Substitutions in a minibinder against putative roundabout-like 2

A phenylalanine flanked by leucines formed a hydrophobic patch on the strands of the target, putative roundabout-like 2 from Decapoda (possibly a single domain of it). All structures and outcomes here were computed rather than measured, so every effect on binding is a prediction.

Target sequence: MIRDIVTCKALPPFPLTPLSPSRWPGEGREPRITEHPTNWTVPRNDPVTLNCGTEGRPEPVITWYKDGVPVKPSPHRFILPTGSLFFLKVTQSKKENDAGIYWCVSTNRLGSARSQNASLQIAFLRDDFRTSPTGTRVVAGERAELECSPPRGHPEPLVLWMKDGNKLPLDHRVYVGEGGKLILTETLQTDEGSYTCVASNLVGTRFSEPAILAVQGKEKAF

Starting binder, 90 residues: RRRRRRSRKLFERVRRKLRRAFREVSAHSDGGEGSSEDTAHIIRNFFVDLISLLGGDSDVSPEEKREFFRPMIRLIARIMRIARRRRRRQ

Folding the sequences together gives this model.
Amino acid sequence: MIRDIVTCKALPPFPLTPLSPSRWPGEGREPRITEHPTNWTVPRNDPVTLNCGTEGRPEPVITWYKDGVPVKPSPHRFILPTGSLFFLKVTQSKKENDAGIYWCVSTNRLGSARSQNASLQIAFLRDDFRTSPTGTRVVAGERAELECSPPRGHPEPLVLWMKDGNKLPLDHRVYVGEGGKLILTETLQTDEGSYTCVASNLVGTRFSEPAILAVQGKEKAF
Amino acid sequence: RRRRRRSRKLFERVRRKLRRAFREVSAHSDGGEGSSEDTAHIIRNFFVDLISLLGGDSDVSPEEKREFFRPMIRLIARIMRIARRRRRRQ
């Protein structure tokens, strides 16, 4: 429709009733941000797009800033013809860290507009559990605890437990305690089995080595 | 209307370049273990060509650019995620 305004075709038969800044065909308009970038947390080496939509006349030019500094193009980071900032792969190293606060600025000869801030955070999940569950023997009726401290990660991984390859149902007797440990307040013979701690975030899922919980009857406990 | 015809021709060229890049990526993946860096190089070269092709053409509206570019970005992002996951499994 901008083309129709410029060519003066399909205009109303009489002067536009202006409730807007633009009254006449071809009249300029200062930039406005129509699509703001949003926050992202993505795994290292994953792609991400920070969108920036704008309108204005003449057509505005979009520039990007990271932590107050103009963003430079690189082999893995491009300002697209749409104005969006595309990361082919998000980098975090000693030399280059894509994590930070971003915004776009849209500019034409009539003015400029700035987008909202958008944070880019880099997710990770290490392979090794900080503490893995170990085999444990308890007497039926006694309390049992299986330790689990998940691998370091961002976002902090969620911990859940599996028994014999199946998701472990939780209740008042069997629950996940502080730090991710599994607590059985009163053990039953049916609690005997192979337990695995599972840690998950958006990067992936990690499984501990299985740990056997052996449950003995009181008459056999020595 | 002339802009629409030129936009369609431009986007057909872009689509052909994307298919070529995808076939080249597929050939490298089938050919061996060195594929992650080769995949990134192929896709980077595609983006350089794409940005040159689309960035200088004033006849393409911003909305037309978004309509064609966003699906391509989603596709390329999916390819890069797959390549990342394959390295993790190895």

The binder's second and third helices covered this patch, made of target Phe86, Leu80 and Leu88. Each step modified the parent sequence, meaning the best design up to that point. Residues below belong to the binder unless assigned to the target.

With p.Phe47Ile/p.Met80Pro/p.Arg88Glu, the binder in step 1 was expected to bind far less tightly, and no reliable complex emerged. Phe47 had rested against target Phe78, Leu80 and Phe86, Met80 against target Pro47 and Leu88, and Arg88 had paired with target Asp127. Losing the aromatic ring, disrupting helix 3 with proline or reversing the charge could each have contributed.

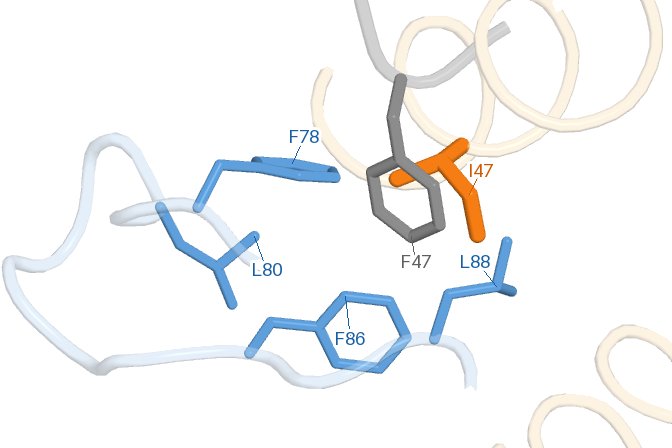
The p.Phe47Ile substitution, old side chain gray and new orange, with target Phe78, Leu80, Phe86 and Leu88 in blue. The close-ups each come from a single predicted structure, whose polar contacts are dashed; a bond that most other predictions lack is treated as absent in the text.

As long as p.Ser29Ile/p.Ile43Leu/p.Phe69Glu was included, the step 2 binder was predicted to outbind the parent sequence. Phe69 had lain against target Pro81 and Thr82, whereas Glu69 touched target Leu80 and hydrogen-bonded to both backbone and side chain of target Thr82. Position 43 retained target Leu88, and position 29 had no stable contact. A polar partner plausibly suited that loop, although its effect was not isolated. All three substitutions were carried forward.

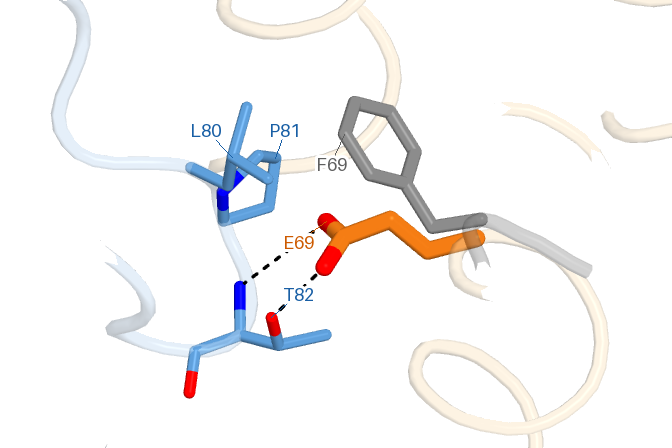
The p.Phe69Glu substitution beside target Leu80, Pro81 and Thr82.

Relative to the parent sequence, p.Glu69Leu/p.Ile73Ser/p.Met80Leu in step 3 greatly weakened the modelled association, leaving the binder's placement uncertain. Leucine could not reproduce the Glu69 hydrogen bonds, and the small, polar serine probably replaced Ile73 poorly against target Leu80 and Phe86. The share due to shortening Met80 was unknown.

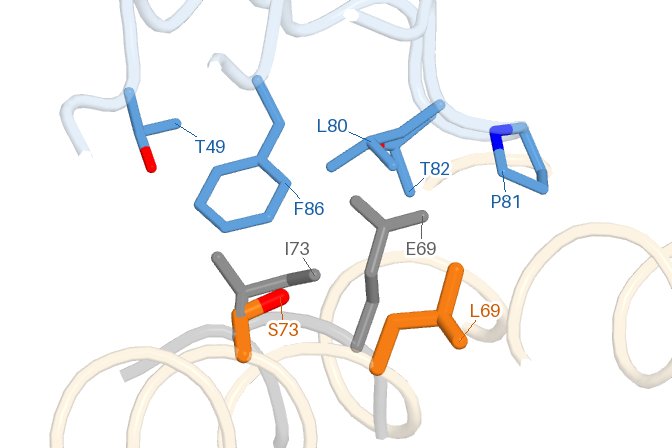
The p.Glu69Leu/p.Ile73Ser substitutions laid onto the earlier pose, with target Thr49, Leu80, Pro81, Thr82 and Phe86.

When the binder underwent p.Arg66Glu in step 4, its complex was predicted to form much less readily, with no dependable arrangement. Arg66 had leaned on target Thr82. A negative charge here may have been repelled by target Glu35 or the binder's own Glu69.

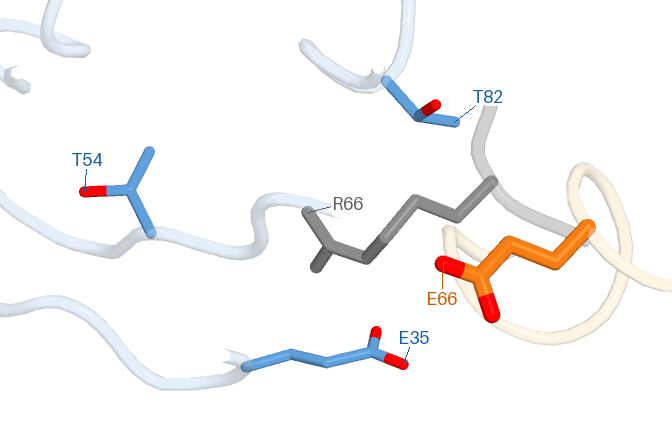
The p.Arg66Glu substitution near target Glu35, Thr54 and Thr82.

In step 5, computed binding strength for the p.Phe68Leu/p.Arg89Ala variant seemed lower than for the parent sequence. Neither helix 3 position held a steady target contact before or after, but Ile51 lost its contact with target Phe78, suggesting an indirect effect.

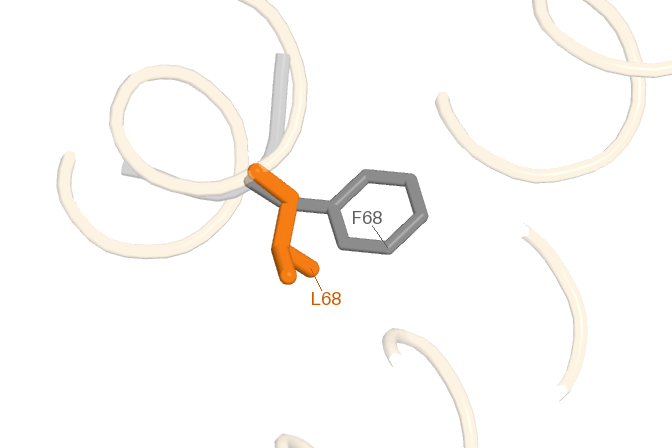
The p.Phe68Leu substitution, with no target residue close enough to draw.

With p.Lys65Phe/p.Glu69Pro/p.Arg70Asn, the step 6 binder was expected to bind much less tightly and could not be reliably placed. Lys65 had only grazed target Thr82, but Glu69 had hydrogen-bonded to it, and Arg70 had formed a salt bridge with target Glu35. Removing these polar partners while putting proline into helix 3 offered a likely explanation.

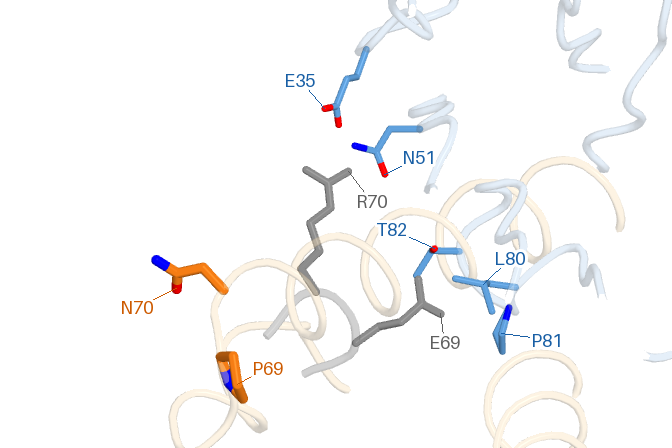
The p.Glu69Pro/p.Arg70Asn substitutions laid onto the earlier pose, with target Glu35, Asn51, Leu80, Pro81 and Thr82.

With p.Ala40Trp included in step 7, the binder was predicted to underperform the parent sequence. Ala40, in helix 2, had touched target Leu88. Tryptophan also reached target Lys89, but Leu43 came away from target Leu88, as though the large ring crowded the interface.

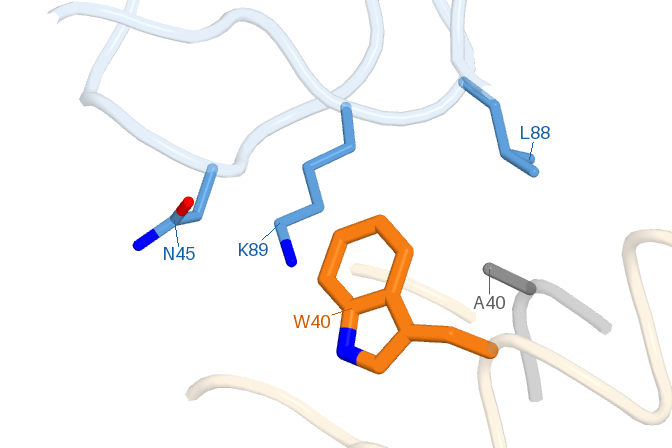
The p.Ala40Trp substitution beside target Asn45, Leu88 and Lys89.

Compared with the parent sequence, p.Leu43Ile/p.Glu69Tyr/p.Met80Gly in step 8 sharply weakened the predicted association, and no convincing complex remained. Ile43 merely restored the starting residue. The likelier causes were a bulky ring replacing the carboxylate at target Thr82, and glycine removing the side chain that covered target Pro47 and Leu88.

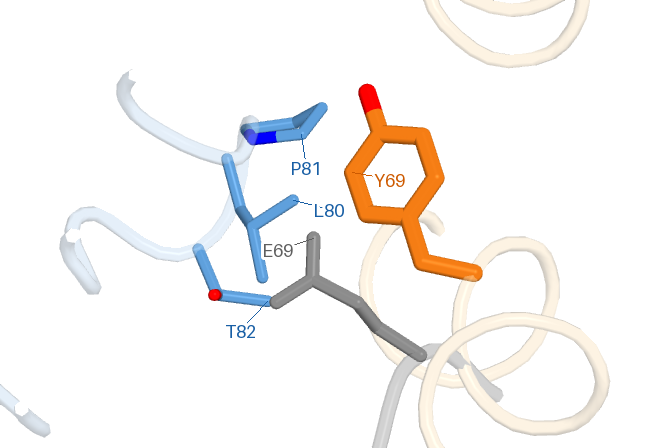
The p.Glu69Tyr substitution beside target Leu80, Pro81 and Thr82.

After the binder underwent p.Arg66Ala/p.Ala77Thr in step 9, its complex was expected to form more readily. Ala66 only brushed target Thr82, while the larger Thr77 kept the contact with target Pro47, perhaps filling that space better. Leu50 and Lys65 gained contacts with target Pro81, although Arg70 lost its salt bridge to target Glu35. Neither substitution could be credited alone, and both were kept.

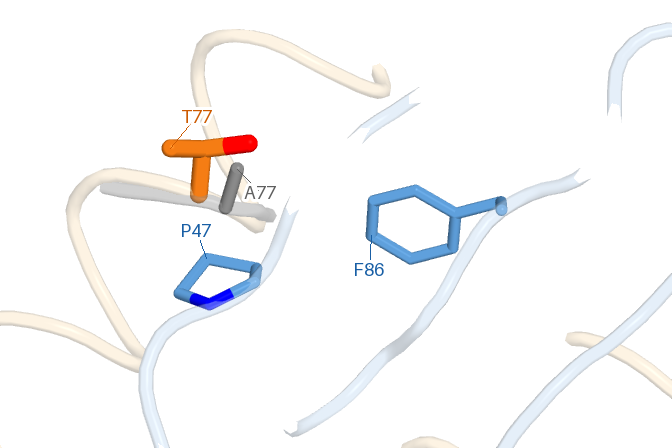
The p.Ala77Thr substitution beside target Pro47 and Phe86.

In step 10, predicted binding strength for the p.Ala40Trp/p.Leu54Arg/p.Pro62Ala variant seemed far lower than for the new parent sequence. Leu54 had sat against target Pro81, and arginine added hydrogen bonds to the backbone of target Ile79 and Leu80. Trp40 pressed on target Leu88, and position 62 lost a faint contact with target Glu59. The binder shifted and, despite new contacts from Glu69 and Met72, parted Glu37 from target Lys89, Arg44 from target Phe78 and Phe47 from target Leu80. The gains apparently did not repay these losses.

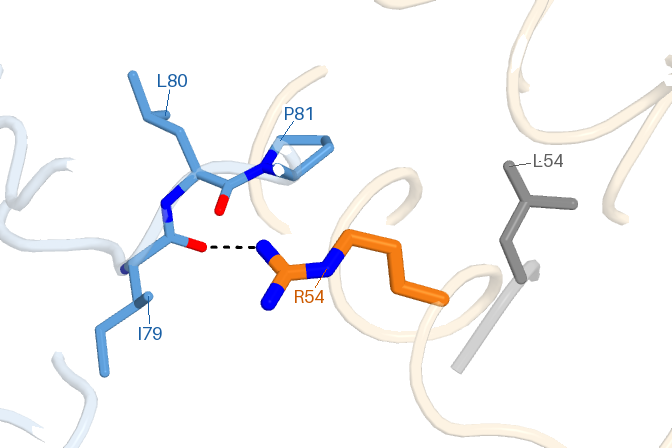
The p.Leu54Arg substitution, with the old binder laid onto the new pose, beside target Ile79, Leu80 and Pro81.

With p.Leu54Arg/p.Ser58Pro/p.Met80Gly, the step 11 binder was expected to bind far less tightly, and its position was unresolved. Ser58 lay in a loop without lasting target contacts, so the loss of nonpolar packing by Leu54 and Met80 on the target's prolines was the more evident suspect.

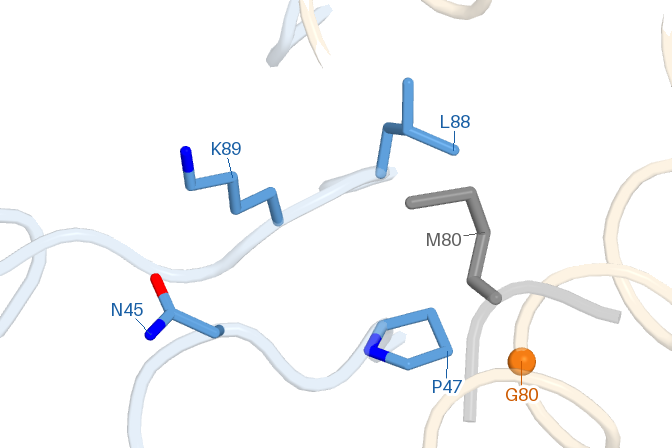
The p.Met80Gly substitution near target Asn45, Pro47, Leu88 and Lys89.

As long as p.Ile82Ala was included, the step 12 binder was predicted to outbind the parent sequence. Neither residue at this helix 3 position steadily touched the target, so contacts did not explain the gain. The substitution was carried forward.

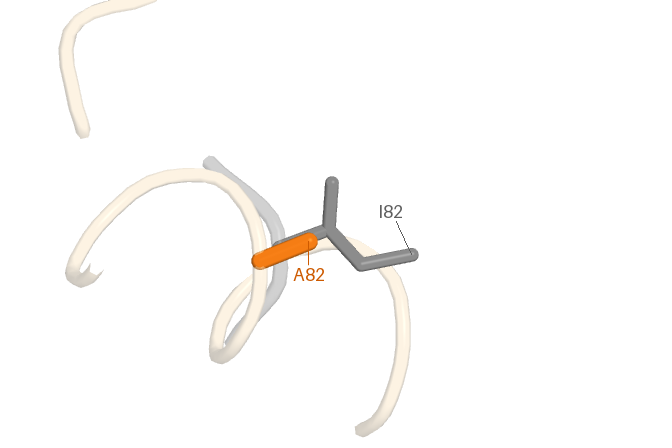
The p.Ile82Ala substitution, with no target residue near enough to show.

Relative to that parent sequence, p.Ala40Trp/p.Ile73Val in step 13 greatly weakened the computed association. Ala40 had fitted against target Leu88 and Lys89, and tryptophan added target Pro75 and His76, hydrogen-bonding to the latter. Val73 no longer reached target Leu80. Arg44 moved from target Phe78 to target Leu88, which Leu43 lost, and Leu50 left target Pro81, suggesting broadly disturbed packing.

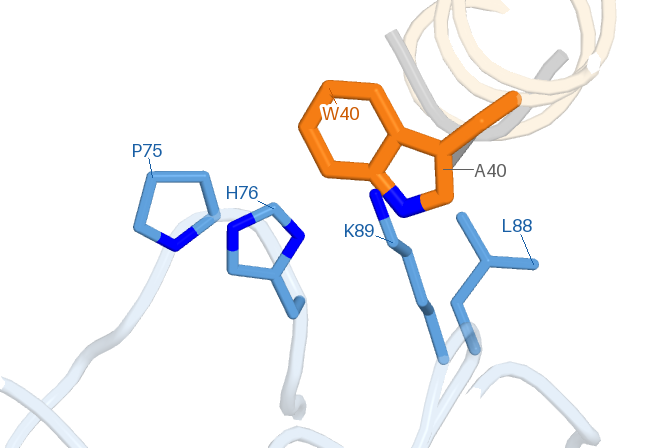
The p.Ala40Trp substitution among target Pro75, His76, Leu88 and Lys89.

When the binder underwent p.Ala40Trp alone in step 14, its complex was predicted to form much less readily. The ring touched target His76 and Lys89 but left target Leu88. Glu37, Arg44 and Leu50 lost their respective contacts with target Lys89, Phe78 and Pro81. Tryptophan thus sufficed for a large penalty, probably by unseating helix 2.

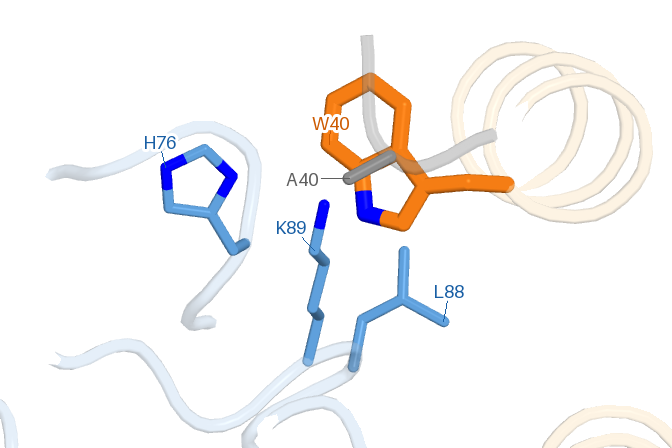
The p.Ala40Trp substitution beside target His76, Leu88 and Lys89.

In step 15, modelled binding strength for the p.Lys17Gln/p.Ala40Trp variant seemed far lower than for the parent sequence. Position 17, in helix 1, made no consistent target contact either way. Trp40 added target Pro75 and His76, while Leu50 lost target Pro81 and Arg84 lost target Asn45, again consistent with crowding.

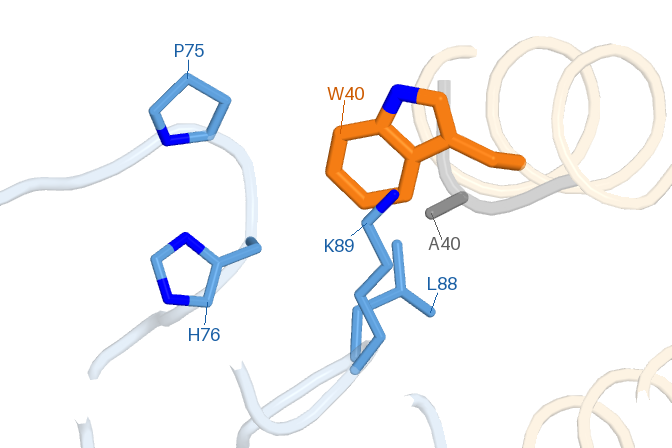
The p.Ala40Trp substitution with target Pro75, His76, Leu88 and Lys89.

With p.Met80Gly alone, the step 16 binder was expected to bind far less tightly, and no trustworthy complex was found. Met80 had spanned target Pro47, Leu88 and Lys89. Glycine removed that flexible hydrophobic side chain and may also have loosened the helix, which could account for steps 8 and 11 as well.

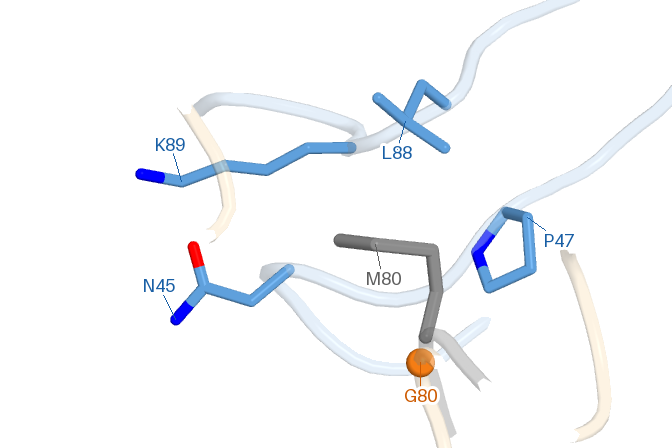
The p.Met80Gly substitution beside target Asn45, Pro47, Leu88 and Lys89.

With p.Ile73Val included in step 17, the binder was predicted to underperform the parent sequence. Valine kept target Phe86 but lost target Leu80, suggesting that isoleucine's extra carbon was needed to bridge them.

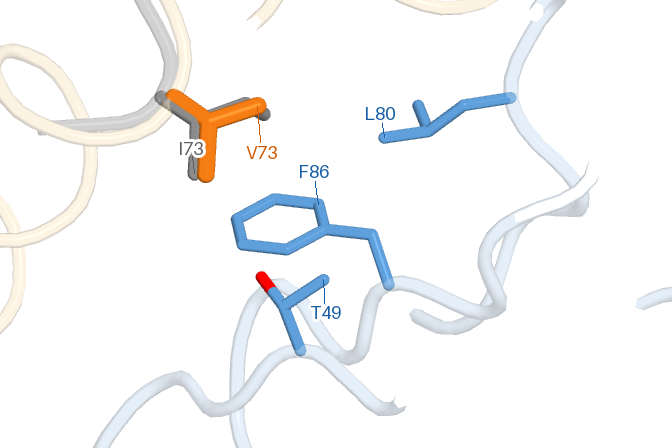
The p.Ile73Val substitution beside target Thr49, Leu80 and Phe86.

The best design came from step 12 and carried p.Ser29Ile/p.Ile43Leu/p.Arg66Ala/p.Phe69Glu/p.Ala77Thr/p.Ile82Ala. It was predicted to bind far better than the starting binder, with a confidently modelled interface.

Final binder: RRRRRRSRKLFERVRRKLRRAFREVSAHIDGGEGSSEDTAHILRNFFVDLISLLGGDSDVSPEEKAEFERPMIRLITRIMRAARRRRRRQ

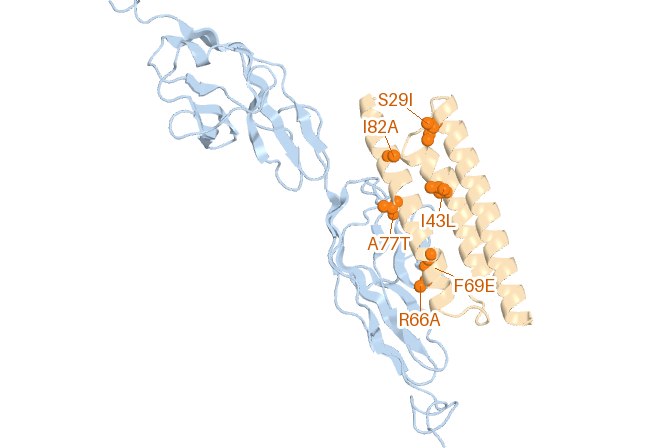
The final complex, target pale blue and binder pale orange, with side chains that differ from the start as orange spheres.

Overall, the predictions favored a close hydrophobic fit over target Leu80, Phe86 and Leu88. Single substitutions supported a small alanine at binder position 40, isoleucine over valine at 73 and methionine over glycine at 80. Aromatic Phe47, nonpolar Leu54 and a hydrogen-bonding Glu69 facing target Thr82 were supported only by combined changes. At the rim, Glu37 paired with target Lys89, and Arg81 and Arg84 with target Asp46, though these positions were never varied. The predictions disfavored tryptophan at 40, glutamate at 66, variants with proline at 69 or 80, and new contacts gained at the expense of helix 2's existing packing.